The starting design is a 65-residue minibinder against an orphan protein from a Gammaproteobacteria bacterium. Its first helix lies across a sheet of the target, and its second strand runs alongside one of the target's strands. The structures here, and the binding verdicts that rest on them, are computed rather than measured.

Target: MMSTLMIGLIPGELAAHQKKEAITRIIFNQRTSNIEIIHRFAIHDAEHASKKLFGTSFDILGNTFSQKHFADYVAKNFSLKNLSGDPLTISEVGFEIAGQYLWIYQETPLQADIKGFIIKNNALRDIWSDQVNLVNIERNKTVRSLIFKSSLDEQQLTF

Starting binder: MIEVIRLDRPFDSLFELARFLRERYPDFESIYGPPRRDEDGERVYDFRLKDGRLRRVRMPLPPAR

Predicted structure:
């Protein structure tokens, strides 16, 4: 506790100027019987992270290989389990640049009696202590939210 | 040289497109990068096979109103 320099940073001022935030939507699509997963990262953050993690030659805006590599990293740092602890099989759908964001798409089949999730969503939280990953679960016209920050690694949500 | 495949209809979402491609191409891996528009305004996507090859799909324009 003593001797740490982390106490000197004012979180509100940092949040006002350099917000480290990513958003993941988990959407129940009853028509297709799939759970759709949409990750959104600011291109600026994806670029900084990719250069730090993978090398200074990475170029998220200009290079599709760099985008794919970051998408794979995001996928490796995201997981869903049912409440029994069984991992859901998540399939890659695609990725794209749109607006100021890198969008990453995944899906998993909808299990008929799923009662909740055990979720990991740790992309960028391994390199930035102030990274916040918001997860919105959209089911039956209702939105539930989880916030991944600090050392919290895995969270559970019951519907 | 990338093989170009014309689709019979437009798709409303990447999820629907990916499912269609996965059903037609057993070695489909993912849609690969942002969409583009061709000379006729049709939306074009690349997709990647599990062995790393790229293919291209072209969606027809929606019917005129």
């Amino acid at each position: 506790m003593m001797s740490t320099l982390m106490i000197g940073l004012i979180p509100g001022e940092l949040a006002a100027h350099q917000k480290k935030e990513a958003i993941t939507r988990i959407i129940f699509n009853q028509r297709t019987s799939n759970i759709e997963i949409i990750h959104r990262f600011a291109i600026h953050d994806a670029e900084h992270a990719s250069k730090k993690l993978f090398g200074t030659s990475f170029d998220i805006l200009g290079n599709t290989f760099s985008q794919k590599h970051f998408a794979d990293y995001v996928a490796k740092n995201f997981s869903l389990k049912n409440l029994s602890g069984d991992p859901l099989t998540i399939s890659e759908v695609g990725f794209e640049i749109a607006g100021q964001y890198l969008w990453i798409y995944q899906e998993t089949p909808l299990q008929a009696d799923i009662k909740g999730f055990i979720i990991k969503n740790n992309a960028l939280r391994d390199i930035w202590s102030d990274q916040v990953n918001l997860v919105n679960i959209e089911r039956n016209k209702t939105v539930r939210s989880l916030i991944f920050k600090s050392s919290l690694d895995e969270q559970q949500l019951t519907f | 040289m990338i093989e170009v495949i014309r689709l019979d209809r437009p798709f409303d979402s990447l999820f629907e497109l990916a499912r269609f491609l996965r059903e037609r191409y057993p070695d489909f891996e993912s849609i690969y990068g942002p969409p583009r528009r061709d000379e006729d305004g049709e939306r074009v996507y690349d997709f990647r096979l599990k062995d790393g090859r790229l293919r291209r799909v072209r969606m027809p324009l929606p019917p005129a109103r």

From the binder's helix, L14, F15 and A18 rest on a target patch that includes V93 and Y105, while R19 and R22 form salt bridges with target E107. Binder I31 and G33 make backbone hydrogen bonds with target V93 and F95. Nearby, binder E29, Y32 and R48 face the target helix bearing K68. Mutations always refer to the binder, and each variant is built on, and compared with, the best design so far.

## Variant 1: F15A

How would the binder fare with F15A? Likely far worse. In the first helix, F15 covers target E36, I38, V93, Y105 and E107; with alanine, no reliable complex is predicted. A methyl group presumably leaves too much of that surface bare.

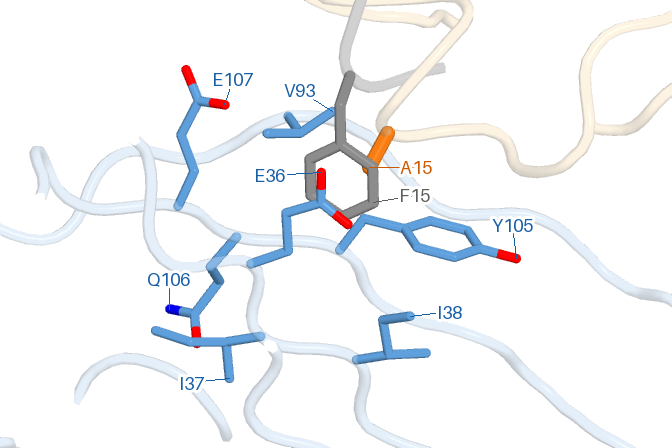
F15A beside target I38, V93 and Y105, with the old side chain gray, the new one orange and target residues blue. Dashes in these pictures mark polar contacts in a single prediction; the text follows the consensus of the predictions, so the two can differ.

## Variant 2: I31V

Is I31V a help, a hindrance or neither? A hindrance, by prediction. This second-strand residue keeps its backbone hydrogen bond to target V93 and adds one to F95, so the contacts do not explain the decline.

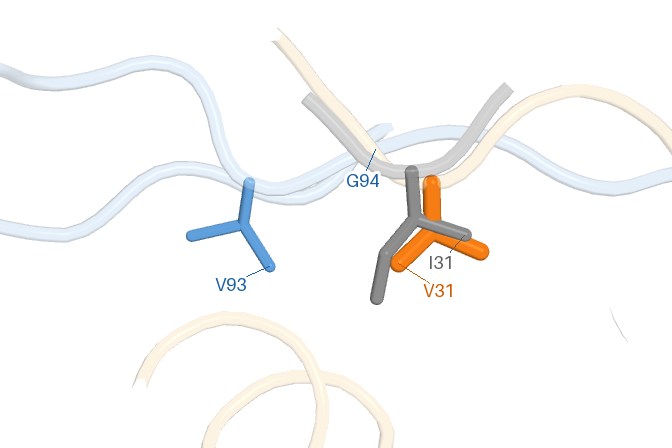
I31V beside target V93 and G94.

## Variant 3: R48F

Does R48F loosen or tighten the hold on the target? The predicted hold becomes firmer. In the fourth strand, arginine puts a positive charge near target K68, whereas phenylalanine nestles against T64, F65, K68 and F95. Trading repulsion for nonpolar packing probably explains the gain. Binder L54 also reaches target F65, and I31 gains a backbone bond to target F95. R48F is carried forward.

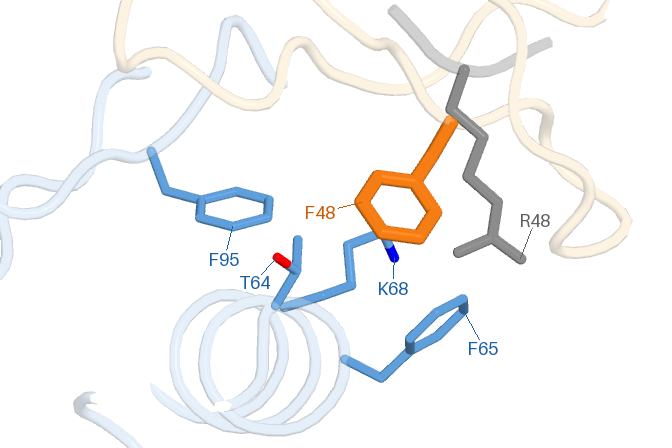
R48F among target T64, F65, K68 and F95.

## Variant 4: I31A

What would one expect I31A to do to predicted binding? Much weaker binding is predicted. The backbone bonds to target V93 and F95 both survive, so they cannot account for it. Alanine favors strands less than isoleucine and has less bulk, which may leave the pairing poorly supported.

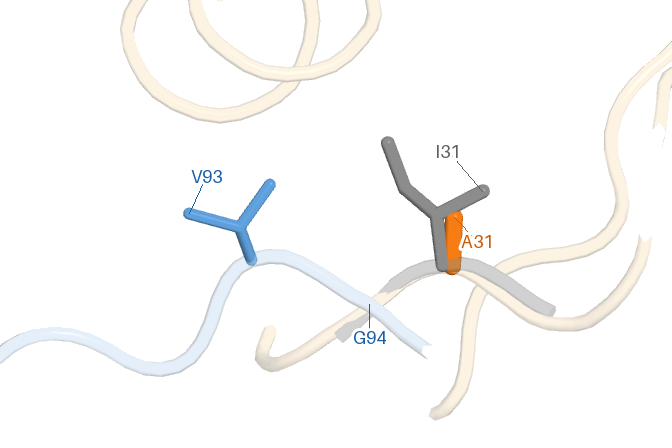
I31A beside target V93 and G94.

## Variant 5: I31P

What happens to binding with I31P? It likely drops sharply, and the model finds no convincing placement. Proline lacks an amide hydrogen and restricts the backbone, probably disrupting the pairing with target V93 and F95.

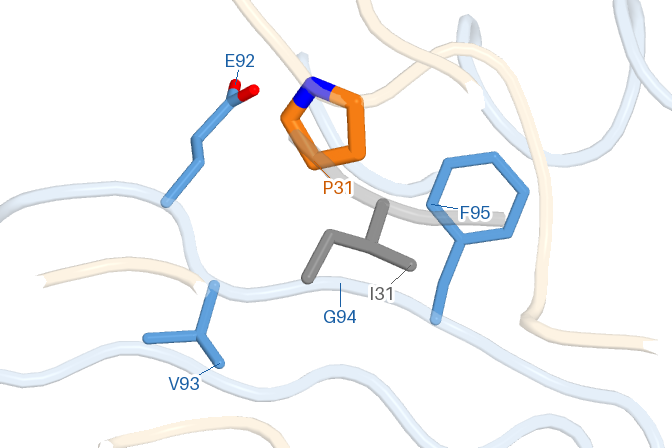
I31P along target E92, V93, G94 and F95.

## Variant 6: S30Y, I31R

Suppose we introduce S30Y and I31R: what follows? Predicted binding decreases greatly, with no dependable docking. S30 only grazes the target around K68 and G94, while I31 pairs with its strand. Tyrosine may crowd that junction, or arginine may suit it poorly; the two effects cannot be separated.

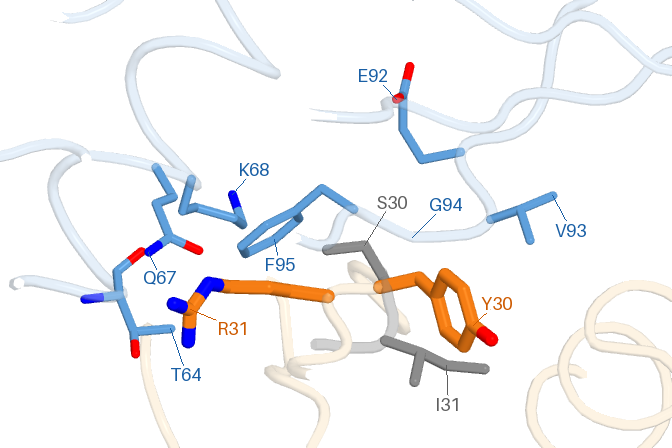
S30Y and I31R, laid onto the earlier design's pose, near target K68, V93 and F95.

## Variant 7: E29N, S30D, I31A, L54F

How would a binder carrying E29N, S30D, I31A and L54F fare? Likely far worse, and its position on the target is uncertain. The mutations remove the charge that pairs with target K68, put an acid near target E92 and enlarge the residue touching target F65. Any could matter, but I31A is already very costly alone.

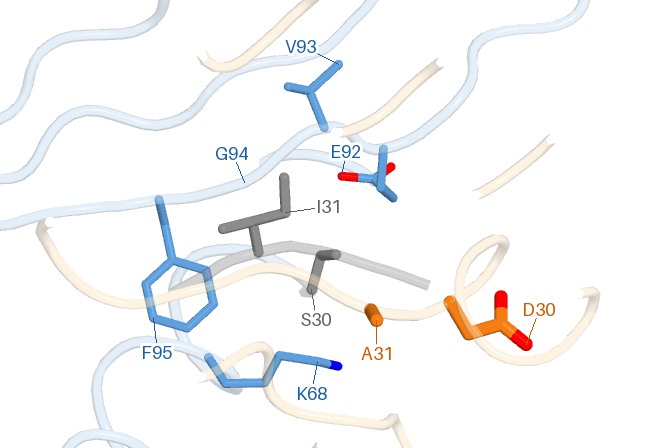
I31A and S30D, laid onto the earlier design's pose, near target K68, E92 and V93.

## Variant 8: S30N, F48R

What is the verdict on S30N with F48R? A large predicted hindrance. N30 skims the target much as serine does. The restored arginine, however, makes no lasting contact where phenylalanine meets target T64, F65, K68 and F95, and binder L54 leaves F65 too. That fits variant 3, although S30N may contribute.

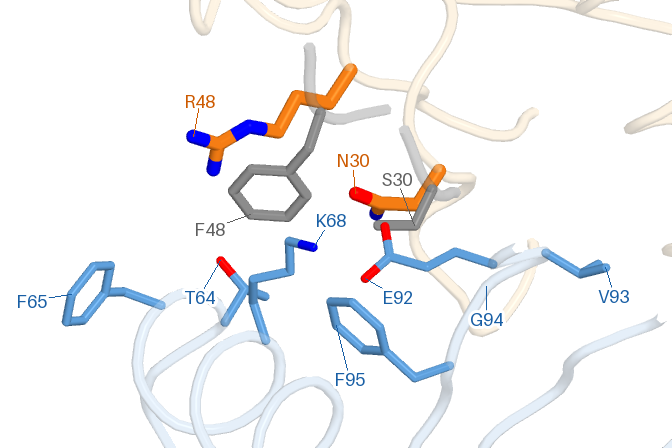
S30N and F48R near target F65, K68, E92 and F95.

## Variant 9: I2R, F15P, I31F, F48R

How do I2R, F15P, I31F and F48R affect the hold? It is predicted to be much reduced, with no trustworthy binding mode. I2 has no stable contact to lose, but the other mutations remove two aromatic contacts and alter the pairing strand. Proline may also distort the first helix.

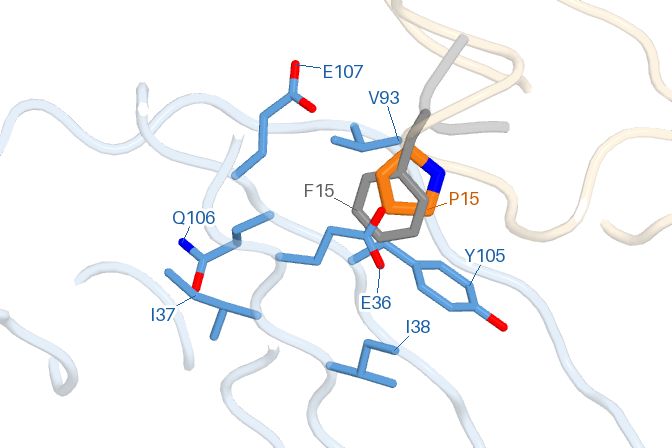
F15P facing target E36, V93, Y105 and E107.

## Variant 10: L54K

Should one expect L54K to bind better or less well? Comparable binding is expected. In the fifth strand, lysine still leans on target F65, presumably using its hydrocarbon stem as leucine uses its branches. It adds a hydrogen bond to target T64 without evident benefit, and L54 stays.

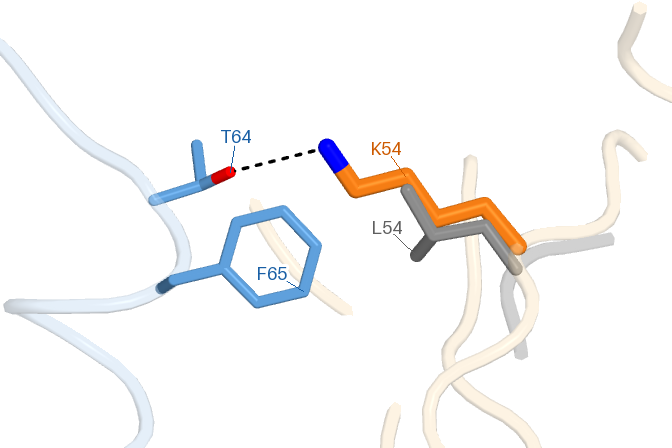
L54K beside target T64 and F65.

## Variant 11: D12E, E29D

What happens to binding with D12E and E29D? It likely goes up. In the loop before the first helix, the longer E12 reaches target R31 and forms a salt bridge that aspartate does not. The shorter D29 keeps the salt bridge to target K68 and remains near the like-charged D72. Binder R22 also gains contact with target S91. Neither mutation can claim sole credit, and both are carried forward.

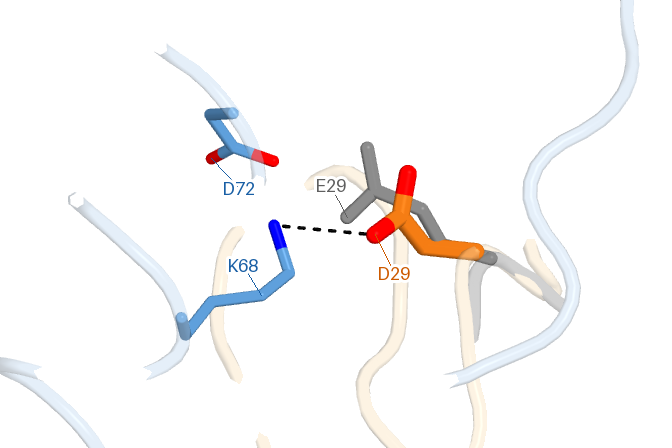
E29D near target K68 and D72.

## Variant 12: A18M

If we introduce A18M, how does binding respond? Predicted binding decreases steeply, and no credible complex emerges. A18 sits on the helix face directly against target V93. Methionine is also nonpolar, but there is probably no room for its length.

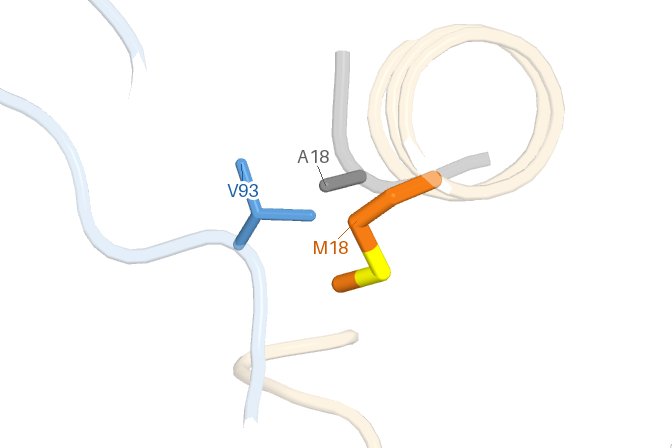
A18M against target V93.

## Variant 13: I2E, F15L

How would the binder do with I2E and F15L? Likely far worse. Position 2 makes no persistent contact either way. Leucine still touches target E36, V93 and E107 but misses Y105, and binder E12 and L54 lose their contacts. The missing ring is the likelier cause, though I2E is not tested alone.

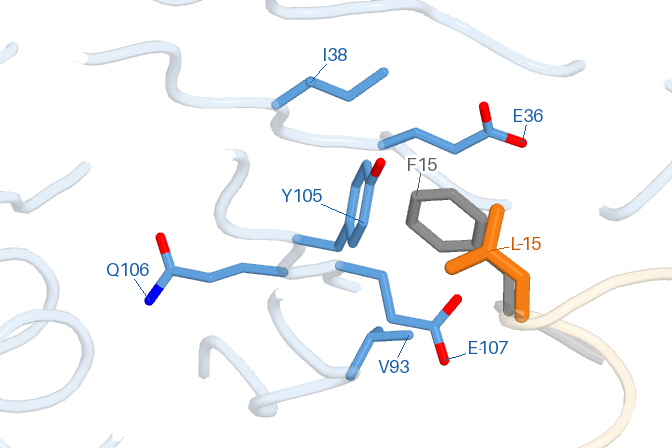
F15L among target E36, V93, Y105 and E107.

## Variant 14: E12D, D29A, I31V, Y32L

Do E12D, D29A, I31V and Y32L help, hinder or neither? Neither, really, in the prediction. The salt bridges to target R31 and K68 vanish, while binder R22 regains one with target E107. V31 keeps the backbone pairing, and L32 covers target T64 and F95 as tyrosine does. Losses and gains may cancel, or the lost bridges may matter little. None of these mutations is kept.

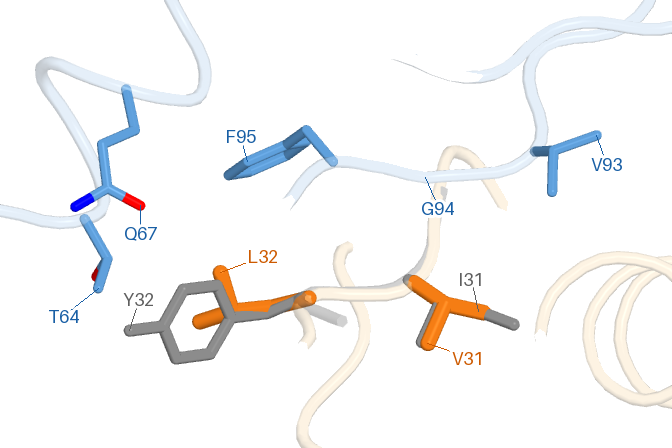
I31V and Y32L near target T64, V93 and F95.

## Variant 15: E12L, F15I, R19Q, F48E

What do E12L, F15I, R19Q and F48E do to the hold? The modelled hold is far weaker, and the binder has no well-defined placement. The charges that pair with target R31 and E107 are gone, as are the rings at 15 and 48. Glutamate seems ill suited to lie against target F65 and F95, but the blame cannot be divided.

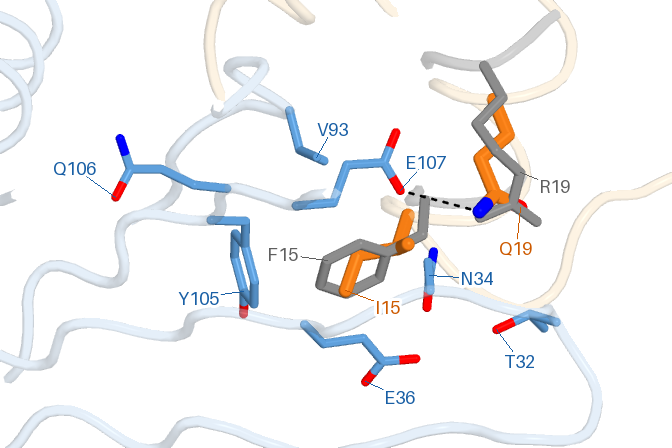
F15I and R19Q near target T32, V93, Y105 and E107.

## Variant 16: E12Q

Would one anticipate any change from E12Q? No, similar binding is predicted. Neutral glutamine gives up the salt bridge to target R31 and finds no replacement. That bridge therefore seems dispensable, and is a doubtful explanation for the gain in variant 11. E12 stays.

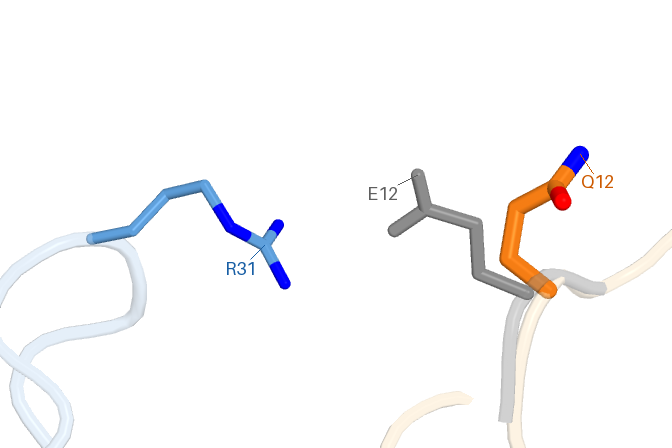
E12Q near target R31.

## Variant 17: S30A, I31V, Y32I, E42F

What happens to binding with S30A, I31V, Y32I and E42F? It likely rises. A30 settles against target K68 and F95, which serine only brushes. V31 preserves the backbone bonds, I32 takes over tyrosine's contacts with target T64 and F95, and position 42 stays out of steady contact. Binder E12 loses its salt bridge.

Small or branched nonpolar residues may fit this strand more snugly, but no mutation is isolated. Since I31V alone hurts the starting design, its effect may depend on its neighbors. All four are carried forward.

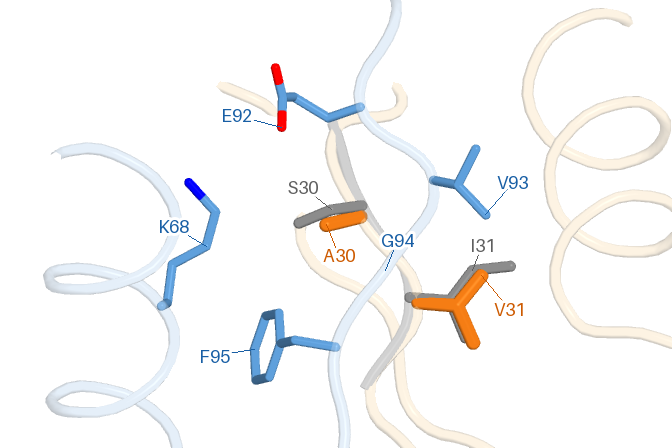
S30A and I31V beside target K68, V93 and F95.

## Variant 18: P10V, F15R, A30G, P34V

Suppose we introduce P10V, F15R, A30G and P34V: what then? Predicted binding decreases greatly, leaving no reliable arrangement. The two loop prolines have little or no target contact, though they may stiffen the binder. F15R puts a charge on the patch around target V93, and A30G removes the methyl touching target K68 and F95. Any of these could contribute.

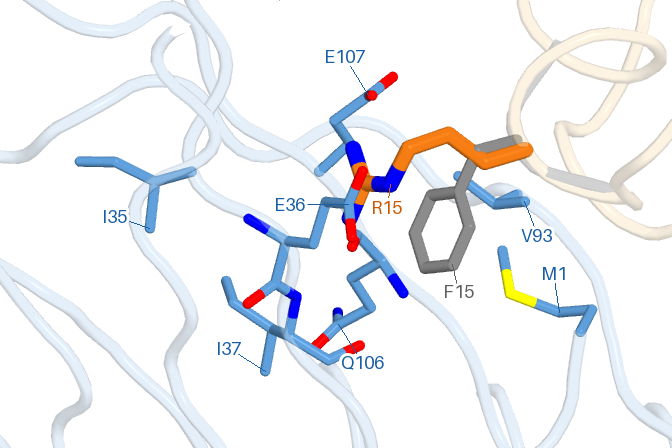
F15R, laid onto the earlier design's pose, near target E36, V93 and E107.

## Variant 19: F15A, V31P

How would the binder fare with F15A and V31P? Likely far worse, with no convincing complex. Alanine removes the ring resting on target V93 and Y105, and proline probably interrupts the strand pairing. Each substitution is severely damaging alone in earlier designs, and the intervening gains do not rescue the pair.

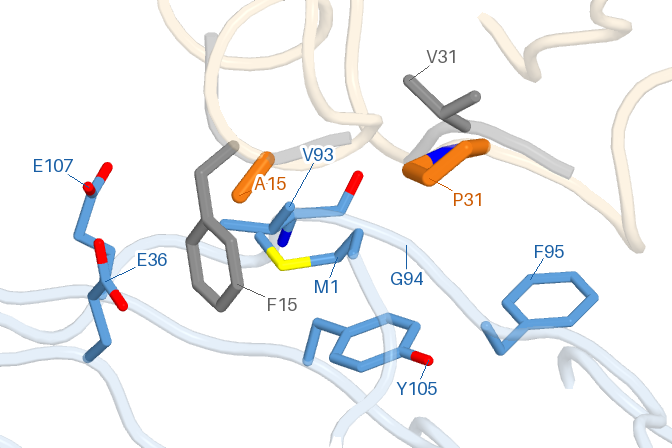
F15A and V31P, laid onto the earlier design's pose, near target V93, F95 and Y105.

## What the predictions favor

The best design overall is variant 17, which differs from the start by D12E, E29D, S30A, I31V, Y32I, E42F and R48F. It is predicted to bind far better than the start, with a confidently modelled interface.

Final binder: MIEVIRLDRPFESLFELARFLRERYPDFDAVIGPPRRDEDGFRVYDFFLKDGRLRRVRMPLPPAR

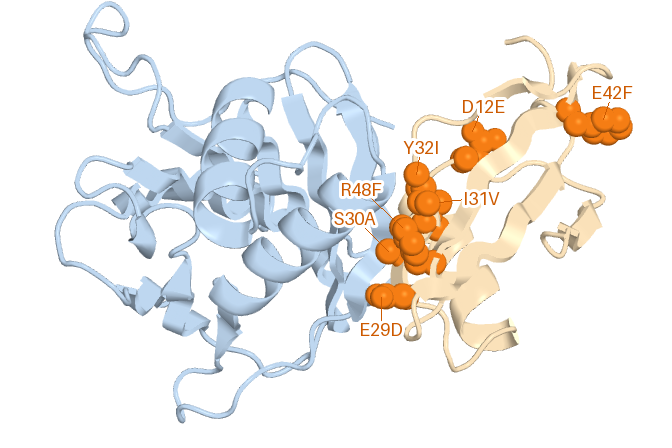
The whole final complex, with the target pale blue, the binder pale orange and side chains that differ from the start as orange spheres.

The predictions favor two aromatic anchors on the binder: F15 over target I38, V93 and Y105, and F48 against target F65, K68 and F95. Beside the first, position 18 appears to need a small side chain such as alanine.

They also favor an unbroken strand pairing with target V93 and F95. Binder position 31 wants a β-branched residue, isoleucine or, in the final setting, valine. The best design flanks it with alanine at 30 and isoleucine at 32, although these are supported only as a group.

The periphery seems more forgiving. Binder position 54 accepts leucine or lysine, and the salt bridge from 12 is optional. The final design retains bridges from R19 to target E107 and from D29 to target K68, but neither is tested alone.

The changes to avoid are losing the ring at 15, adding bulk at 18, placing alanine or proline at 31, and putting arginine at 48 beside the target's K68.